The target is an AlpA family transcriptional regulator from Chitinibacteraceae, or possibly one domain of it: MTTCASFPAVATVTPAKTATPVDYLLRLQALRQQVGLSRSSIYAAIAAGTFPKPVRLGGNSVAWLQSEVSAWVSERIAERDQEVTRERA

The starting design is a 91-residue minibinder: QQQFNFPGNNDDAFDDFMYSFYYYYRVERSTRGLRSLLRSFSRYAQQNGLLIDEEEYEEAIALAEEMRRDGLTDIARQMERIMRRYYRRLQ

Computed backbone of the complex, before any changes:
Amino acid sequence: MTTCASFPAVATVTPAKTATPVDYLLRLQALRQQVGLSRSSIYAAIAAGTFPKPVRLGGNSVAWLQSEVSAWVSERIAERDQEVTRERA
Amino acid sequence: QQQFNFPGNNDDAFDDFMYSFYYYYRVERSTRGLRSLLRSFSRYAQQNGLLIDEEEYEEAIALAEEMRRDGLTDIARQMERIMRRYYRRLQ
């Protein structure tokens, strides 16, 4: 099976040897399309510490790092998979 | 007094406003910040011709209703008035 080898909550390390960004910034509309949550659900989860906080772009503008959103999605998948495992045990 | 600033275009302005507004409402609990953001948003919308769509309007009104239940009646009314003023109705 093809692994999702490069997708873990790896770190966040910024490569030093290329100018190409390793990450992308998502504005709210793109974020909502990826996670399927309402604006209010996202904001509530941020306040509760269960969803990644955005970065400031300047002034009051914010955006979310693609890598952090992807890690959040992976955590949801892992929780589902752990629940199935606990039920078998 | 904090000024409402946008780096981008009108498409993102409502989203940026709502994030900051929600943050002052739920995290900082700052009524001064809420009023300042509403004035700044209204000024920005007027100066830039910003109109919000039905989804944005309904979300803002739902937040205002929540604030009213928390006893923030004057701020909720101000938010409702501002959002209705800049709401684009479908033709």

The site combines positive charge (target Arg27, Arg32 and Arg39), a largely nonpolar patch (Tyr43, Pro54 and Val62), and a polar stretch at Asn60 and Ser61. The binder meets it mainly through helix 1, with acidic support from helix 3. All structures and binding outcomes here are computed predictions, and none is measured. Each candidate is built from and compared with the incumbent, the best design so far.

## Candidate 1

What happens when Asp12 to Leu, Phe14 to Ala, Asp15 to Phe and Leu37 to Tyr are combined?

Computed binding goes down, and no reliable complex forms in the model. In helix 1, Asp12 and Asp15 ordinarily make salt bridges to target Arg27 and Arg39, respectively, while Phe14 rests against Arg39. Lost charge pairing is a plausible cause, though no mutation is isolated.

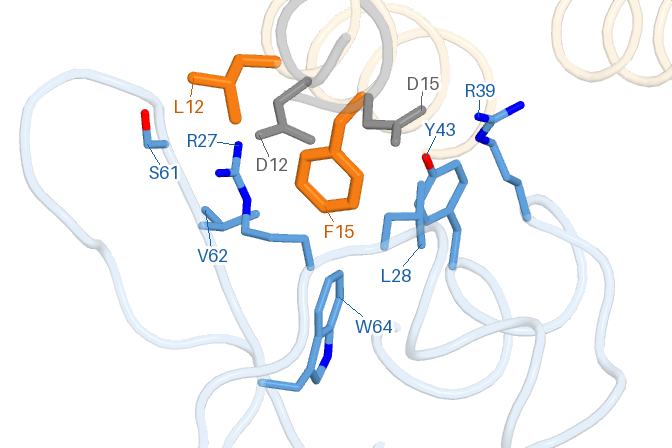
Asp15 to Phe and Asp12 to Leu near target Arg27 and Arg39, with old side chains gray, new ones orange and target residues blue. In every panel, a dashed line is a polar contact in that particular model; the text counts only contacts that most of the models share.

## Candidate 2

How does Glu59 to Gln, in helix 3, fare?

It is predicted to destabilize the complex, leaving the binder's placement uncertain. Glutamine has a similar shape but cannot replace glutamate's salt bridge to target Arg39, which suggests that the charge matters.

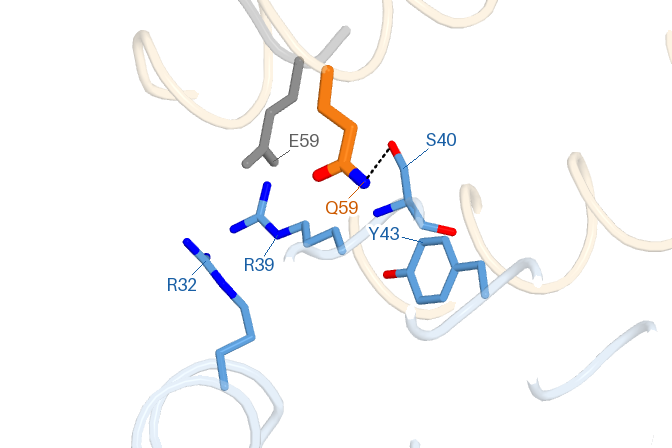
Glu59 to Gln near target Arg32, Arg39 and Ser40.

## Candidate 3

What follows from Gln3 to Leu, Asp12 to Leu, Tyr19 to Met and Tyr22 to Arg?

Computed binding falls, with no convincing docked arrangement. In the incumbent, both tyrosines lie against target Tyr43, and Tyr19 also covers target Pro54 and Val62. Removing these rings, or the Asp12 salt bridge, could be responsible. Gln3 has no lasting contact to lose.

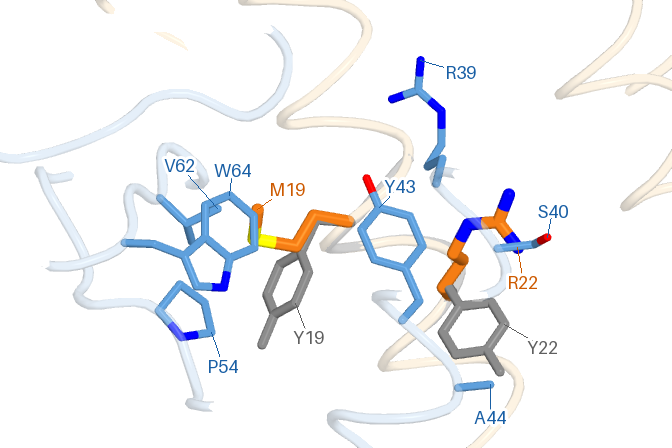
Tyr19 to Met and Tyr22 to Arg, overlaid on the earlier pose, near target Tyr43, Pro54 and Val62.

## Candidate 4

What does the loop mutation Asn5 to Glu do?

Computed binding is about unchanged, and the incumbent stays. The asparagine has no steady partner, and glutamate only grazes target Gly59 and Asn60, apparently too lightly to matter.

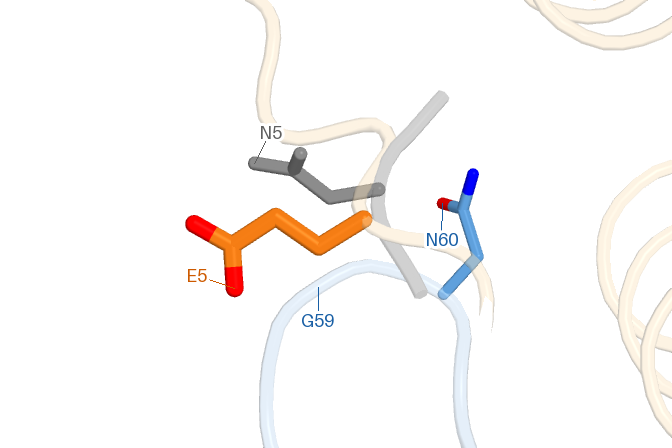
Asn5 to Glu beside target Gly59 and Asn60.

## Candidate 5

How does the complex respond to Asp16 to Glu, in helix 1?

The mutation is predicted to destabilize it, and the binder finds no dependable position. Asp16 pairs with target Arg27 and hydrogen-bonds to Ser61 and the Val62 backbone. Glutamate keeps the charge, so its extra length probably fits this network poorly.

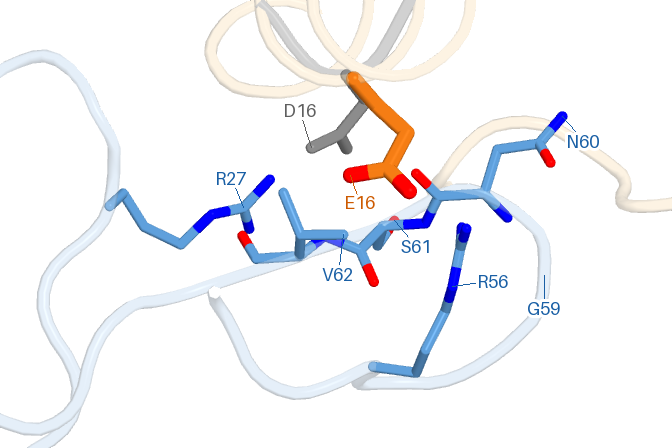
Asp16 to Glu, overlaid on the earlier pose, near target Arg27, Ser61 and Val62.

## Candidate 6

What is the effect of Asn9 to Glu?

Computed binding holds roughly level, so the mutation is not kept. Neither residue engages the target steadily from this loop. A backbone hydrogen bond from binder Tyr19 to target Tyr43 disappears at no evident cost.

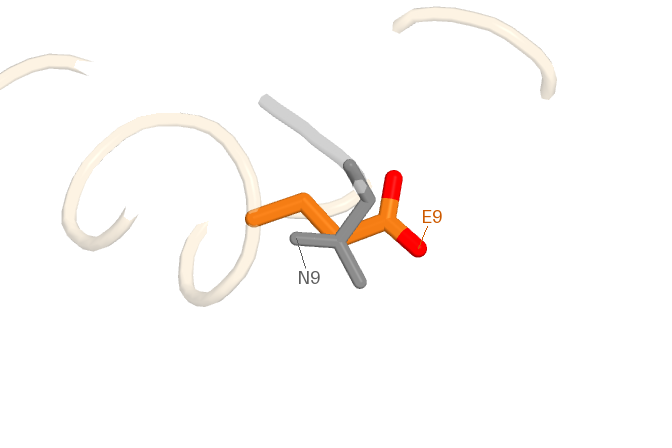
Asn9 to Glu, with no target residue close enough to draw.

## Candidate 7

Where do Phe6 to Met, Met18 to Gln, Tyr19 to Trp and Leu37 to Glu leave the design?

Predicted stability is much the same, and the incumbent remains. Trp19 covers the nonpolar patch and adds target Ile46, but lacks the backbone hydrogen bond to Tyr43. The binder shifts, and its Phe14 leaves target Arg39 while Gln18 retains that contact. Positions 6 and 37 stay peripheral. Another aromatic thus seems tolerable at 19, at least in this combination.

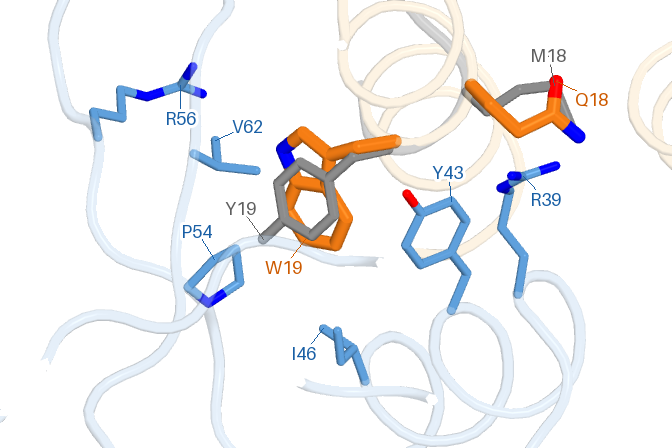
Tyr19 to Trp and Met18 to Gln near target Arg39, Tyr43 and Ile46, with the old binder overlaid on the new pose.

## Candidate 8

What comes of Asp16 to Asn?

Computed binding drops, and the docking becomes uncertain. Asparagine preserves size and can hydrogen-bond, but cannot form the salt bridge to target Arg27. Together with the glutamate result, this suggests that position 16 needs both negative charge and short reach.

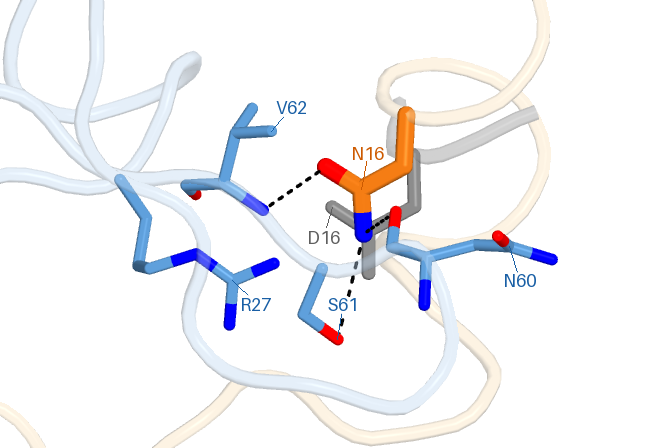
Asp16 to Asn near target Arg27, Ser61 and Val62.

## Candidate 9

How does Ser20 to Trp, in helix 1, fare?

Computed binding goes up sharply, and this candidate becomes the incumbent. Serine merely brushes target Asn60, whereas tryptophan lies against Arg56, Asn60 and Val62 and hydrogen-bonds to the Asn60 backbone. Its broad indole ring, which carries an NH donor, probably fills underused surface. Binder Tyr19 gives up its backbone hydrogen bond to target Tyr43.

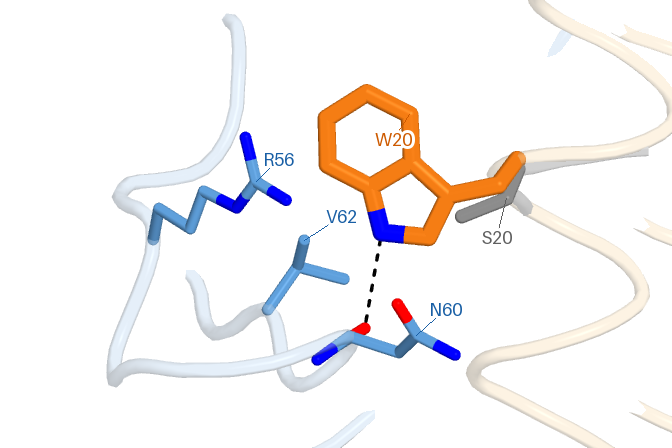
Ser20 to Trp near target Arg56, Asn60 and Val62.

## Candidate 10

What do Ala13 to Val, Trp20 to Tyr, Arg26 to Val and Glu65 to Arg do together?

They are predicted to destabilize the complex. Tyr20 keeps the hydrogen bond and the contacts with target Asn60 and Val62, but loses Arg56. The other positions have no steady target contact before or after, making position 20 the likeliest cause.

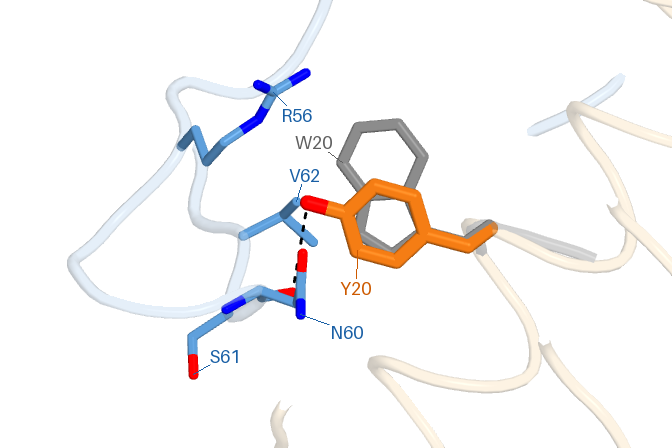
Trp20 to Tyr near target Arg56, Asn60 and Val62.

## Candidate 11

What about Trp20 to Tyr alone?

Computed binding goes down steeply. The smaller ring again misses target Arg56, so the surviving hydrogen bond to Asn60 appears insufficient. The accompanying mutations in candidate 10 may soften the loss, but the contacts do not show how.

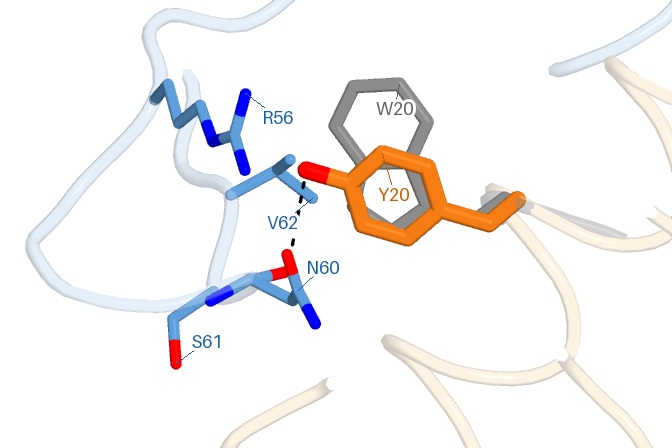
Trp20 to Tyr beside target Arg56, Asn60, Ser61 and Val62.

## Candidate 12

What results from Phe4 to Tyr, Asp16 to Glu, Tyr19 to Ser and Leu37 to Ile?

A large destabilization is predicted, with no trustworthy placement. Glu16 is already unfavorable alone in the starting design, and Ser19 removes a ring from the target's nonpolar patch, so both may contribute. The roles of position 4, which ordinarily touches target Asn60, and position 37 remain unresolved.

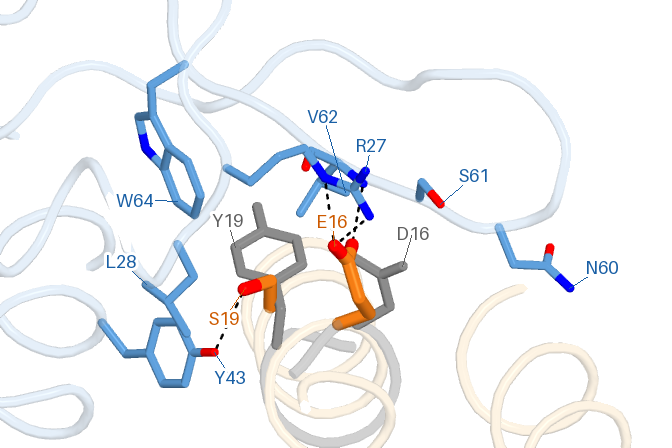
Asp16 to Glu and Tyr19 to Ser near target Arg27, Tyr43 and Val62.

## Candidate 13

How does Trp20 to Asp affect the complex?

Computed binding goes down. Aspartate trades the ring's packing and hydrogen bond for a salt bridge with target Arg56. That pairing may partly compensate, which would explain a milder loss than with tyrosine alone.

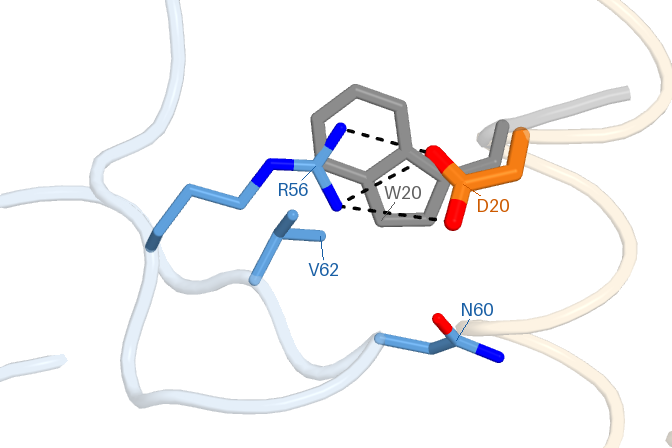
Trp20 to Asp near target Arg56, Asn60 and Val62.

## Candidate 14

What happens with Phe4 to Leu, Phe6 to Trp, Asp12 to Ser and Asp16 to Ala?

The set is predicted to destabilize the complex. Ala16 touches target Asn60 but loses aspartate's salt bridge and hydrogen bonds, and Ser12 scarcely reaches target Arg27. In the binder's loop, the Asn60 contact passes from position 4 to Trp6. Helix 1 gains contacts with target Ser40, Tyr43 and Ile46, but these apparently cannot replace the polar network.

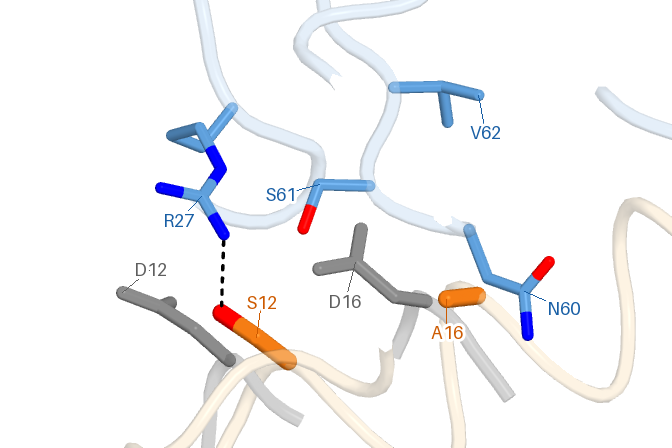
Asp16 to Ala and Asp12 to Ser near target Arg27, Asn60 and Ser61.

## Candidate 15

How do Phe6 to Leu, Asp15 to Glu, Asp16 to Asn and Tyr19 to Gln fare?

Computed binding falls greatly, and the model cannot place the binder reliably. The mutations lengthen the acid facing target Arg39, neutralize one facing Arg27, and remove the ring over Pro54 and Val62. Any of these could contribute, while Phe6 has no steady contact to lose.

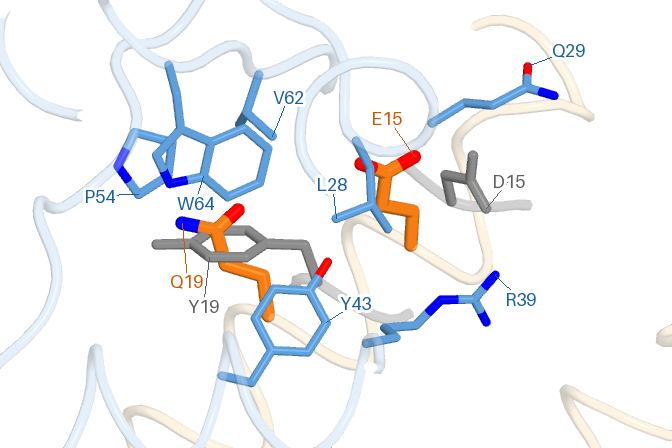
Tyr19 to Gln and Asp15 to Glu near target Arg39, Tyr43 and Pro54.

## Candidate 16

What is predicted for Gln2 to Lys, Phe6 to Trp, Asp16 to Tyr and Glu59 to Arg?

The modelled complex is strongly destabilized and its geometry is uncertain. Tyr16 puts bulk where a short acid meets target Arg27, and Arg59 puts positive charge opposite target Arg39. Crowding and repulsion are plausible explanations, though the two loop mutations cannot be ruled out.

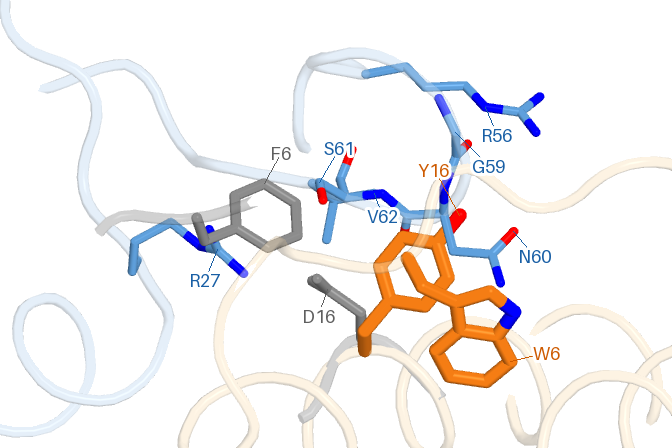
Asp16 to Tyr and Phe6 to Trp, overlaid on the earlier pose, near target Arg27, Asn60 and Ser61.

## Candidate 17

What does Tyr22 to His, in helix 1, do?

It is predicted to stabilize the complex and joins Trp20 in the incumbent. Histidine keeps contact with target Tyr43 and releases Ala44. Meanwhile, binder Met18, Tyr19 and Arg26 gain contacts with target Tyr43, Ile46 and Ala47, respectively. The smaller ring may let the helix settle closer.

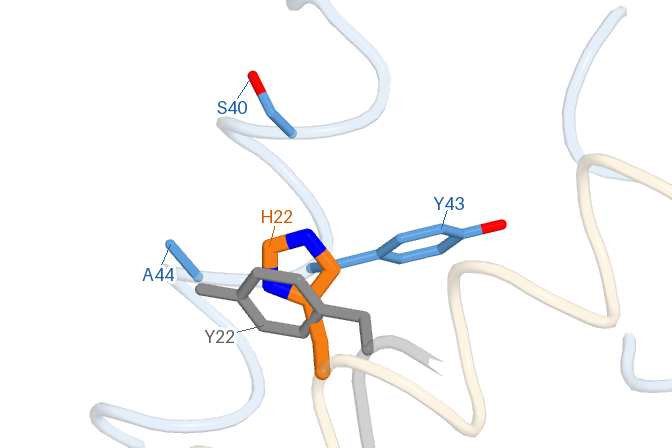
Tyr22 to His near target Ser40, Tyr43 and Ala44.

## Candidate 18

With His22 in place, what does Trp20 to Tyr do?

Computed binding drops sharply. Tyrosine retains its contacts with target Asn60 but loses both Arg56 and Val62, and binder Glu59 no longer rests against target Ser40. Tryptophan's wider reach still seems important.

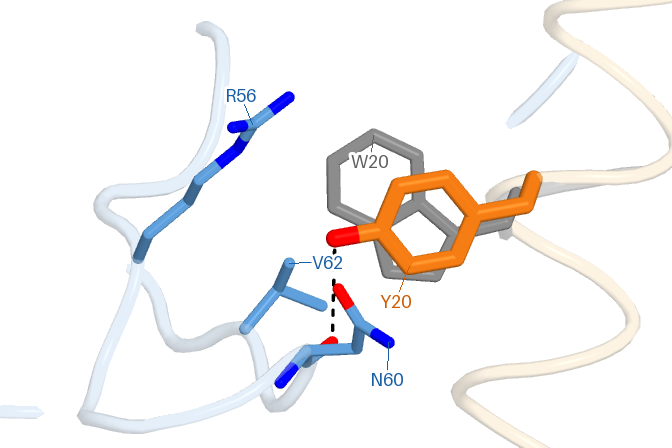
Trp20 to Tyr alongside target Arg56, Asn60 and Val62.

## Candidate 19

What follows from Glu59 to Asp, Thr73 to Pro, Met83 to Ala and Leu90 to Asp?

Computed binding goes up, and all four mutations are kept. Asp59 preserves the salt bridge to target Arg39 but gives up glutamate's packing and its hydrogen bond to Ser40. Binder Glu55 gains a salt bridge to target Arg32, as in the starting design. The shorter acid may help seat helix 3, but the other mutations, in helix 4 and a loop, could act indirectly despite having no steady target contact.

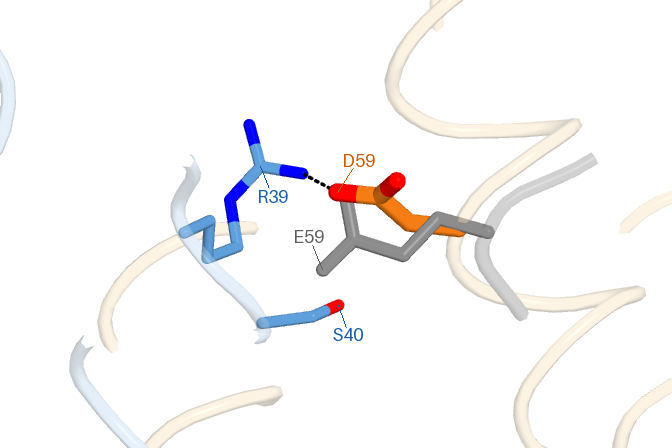
Glu59 to Asp near target Arg39 and Ser40.

## The resulting design

Candidate 19 is the best overall, with predicted binding far above the start: QQQFNFPGNNDDAFDDFMYWFHYYYRVERSTRGLRSLLRSFSRYAQQNGLLIDEEEYEDAIALAEEMRRDGLPDIARQMERIARRYYRRDQ

It carries Ser20 to Trp, Tyr22 to His, Glu59 to Asp, Thr73 to Pro, Met83 to Ala and Leu90 to Asp, and its interface is modelled with confidence.

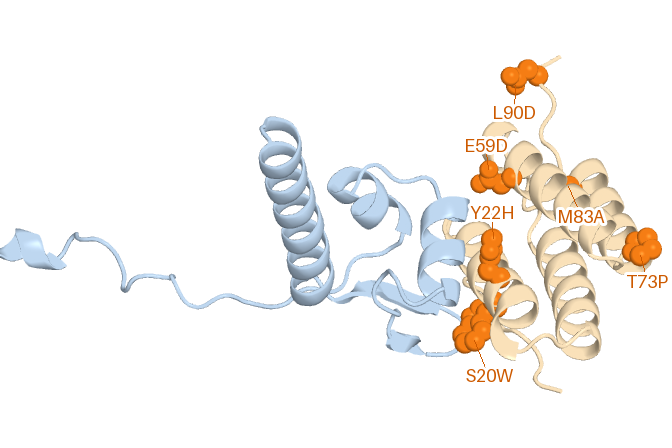
The final complex, with the target pale blue, the binder pale orange and side chains that differ from the start as orange spheres.

## What this target wants

The predictions favor acids facing the target's arginines. Binder position 16 prefers aspartate, which links target Arg27, Ser61 and the Val62 backbone. Position 59 accepts either acid opposite target Arg39. Binder Asp12, Asp15 and Glu55 extend the charge pairing, although none is tested alone.

They also favor aromatic rings of the appropriate size along helix 1: tryptophan at 20 to span target Arg56, Asn60 and Val62, tyrosine or perhaps tryptophan at 19 over the nonpolar patch, and the compact histidine at 22 beside target Tyr43.

The changes to avoid are lengthening or neutralizing Asp16, removing the negative charge at 59, and shrinking Trp20, even to tyrosine. Removing the ring at 19 also looks unfavorable, though that evidence comes only from combined mutations.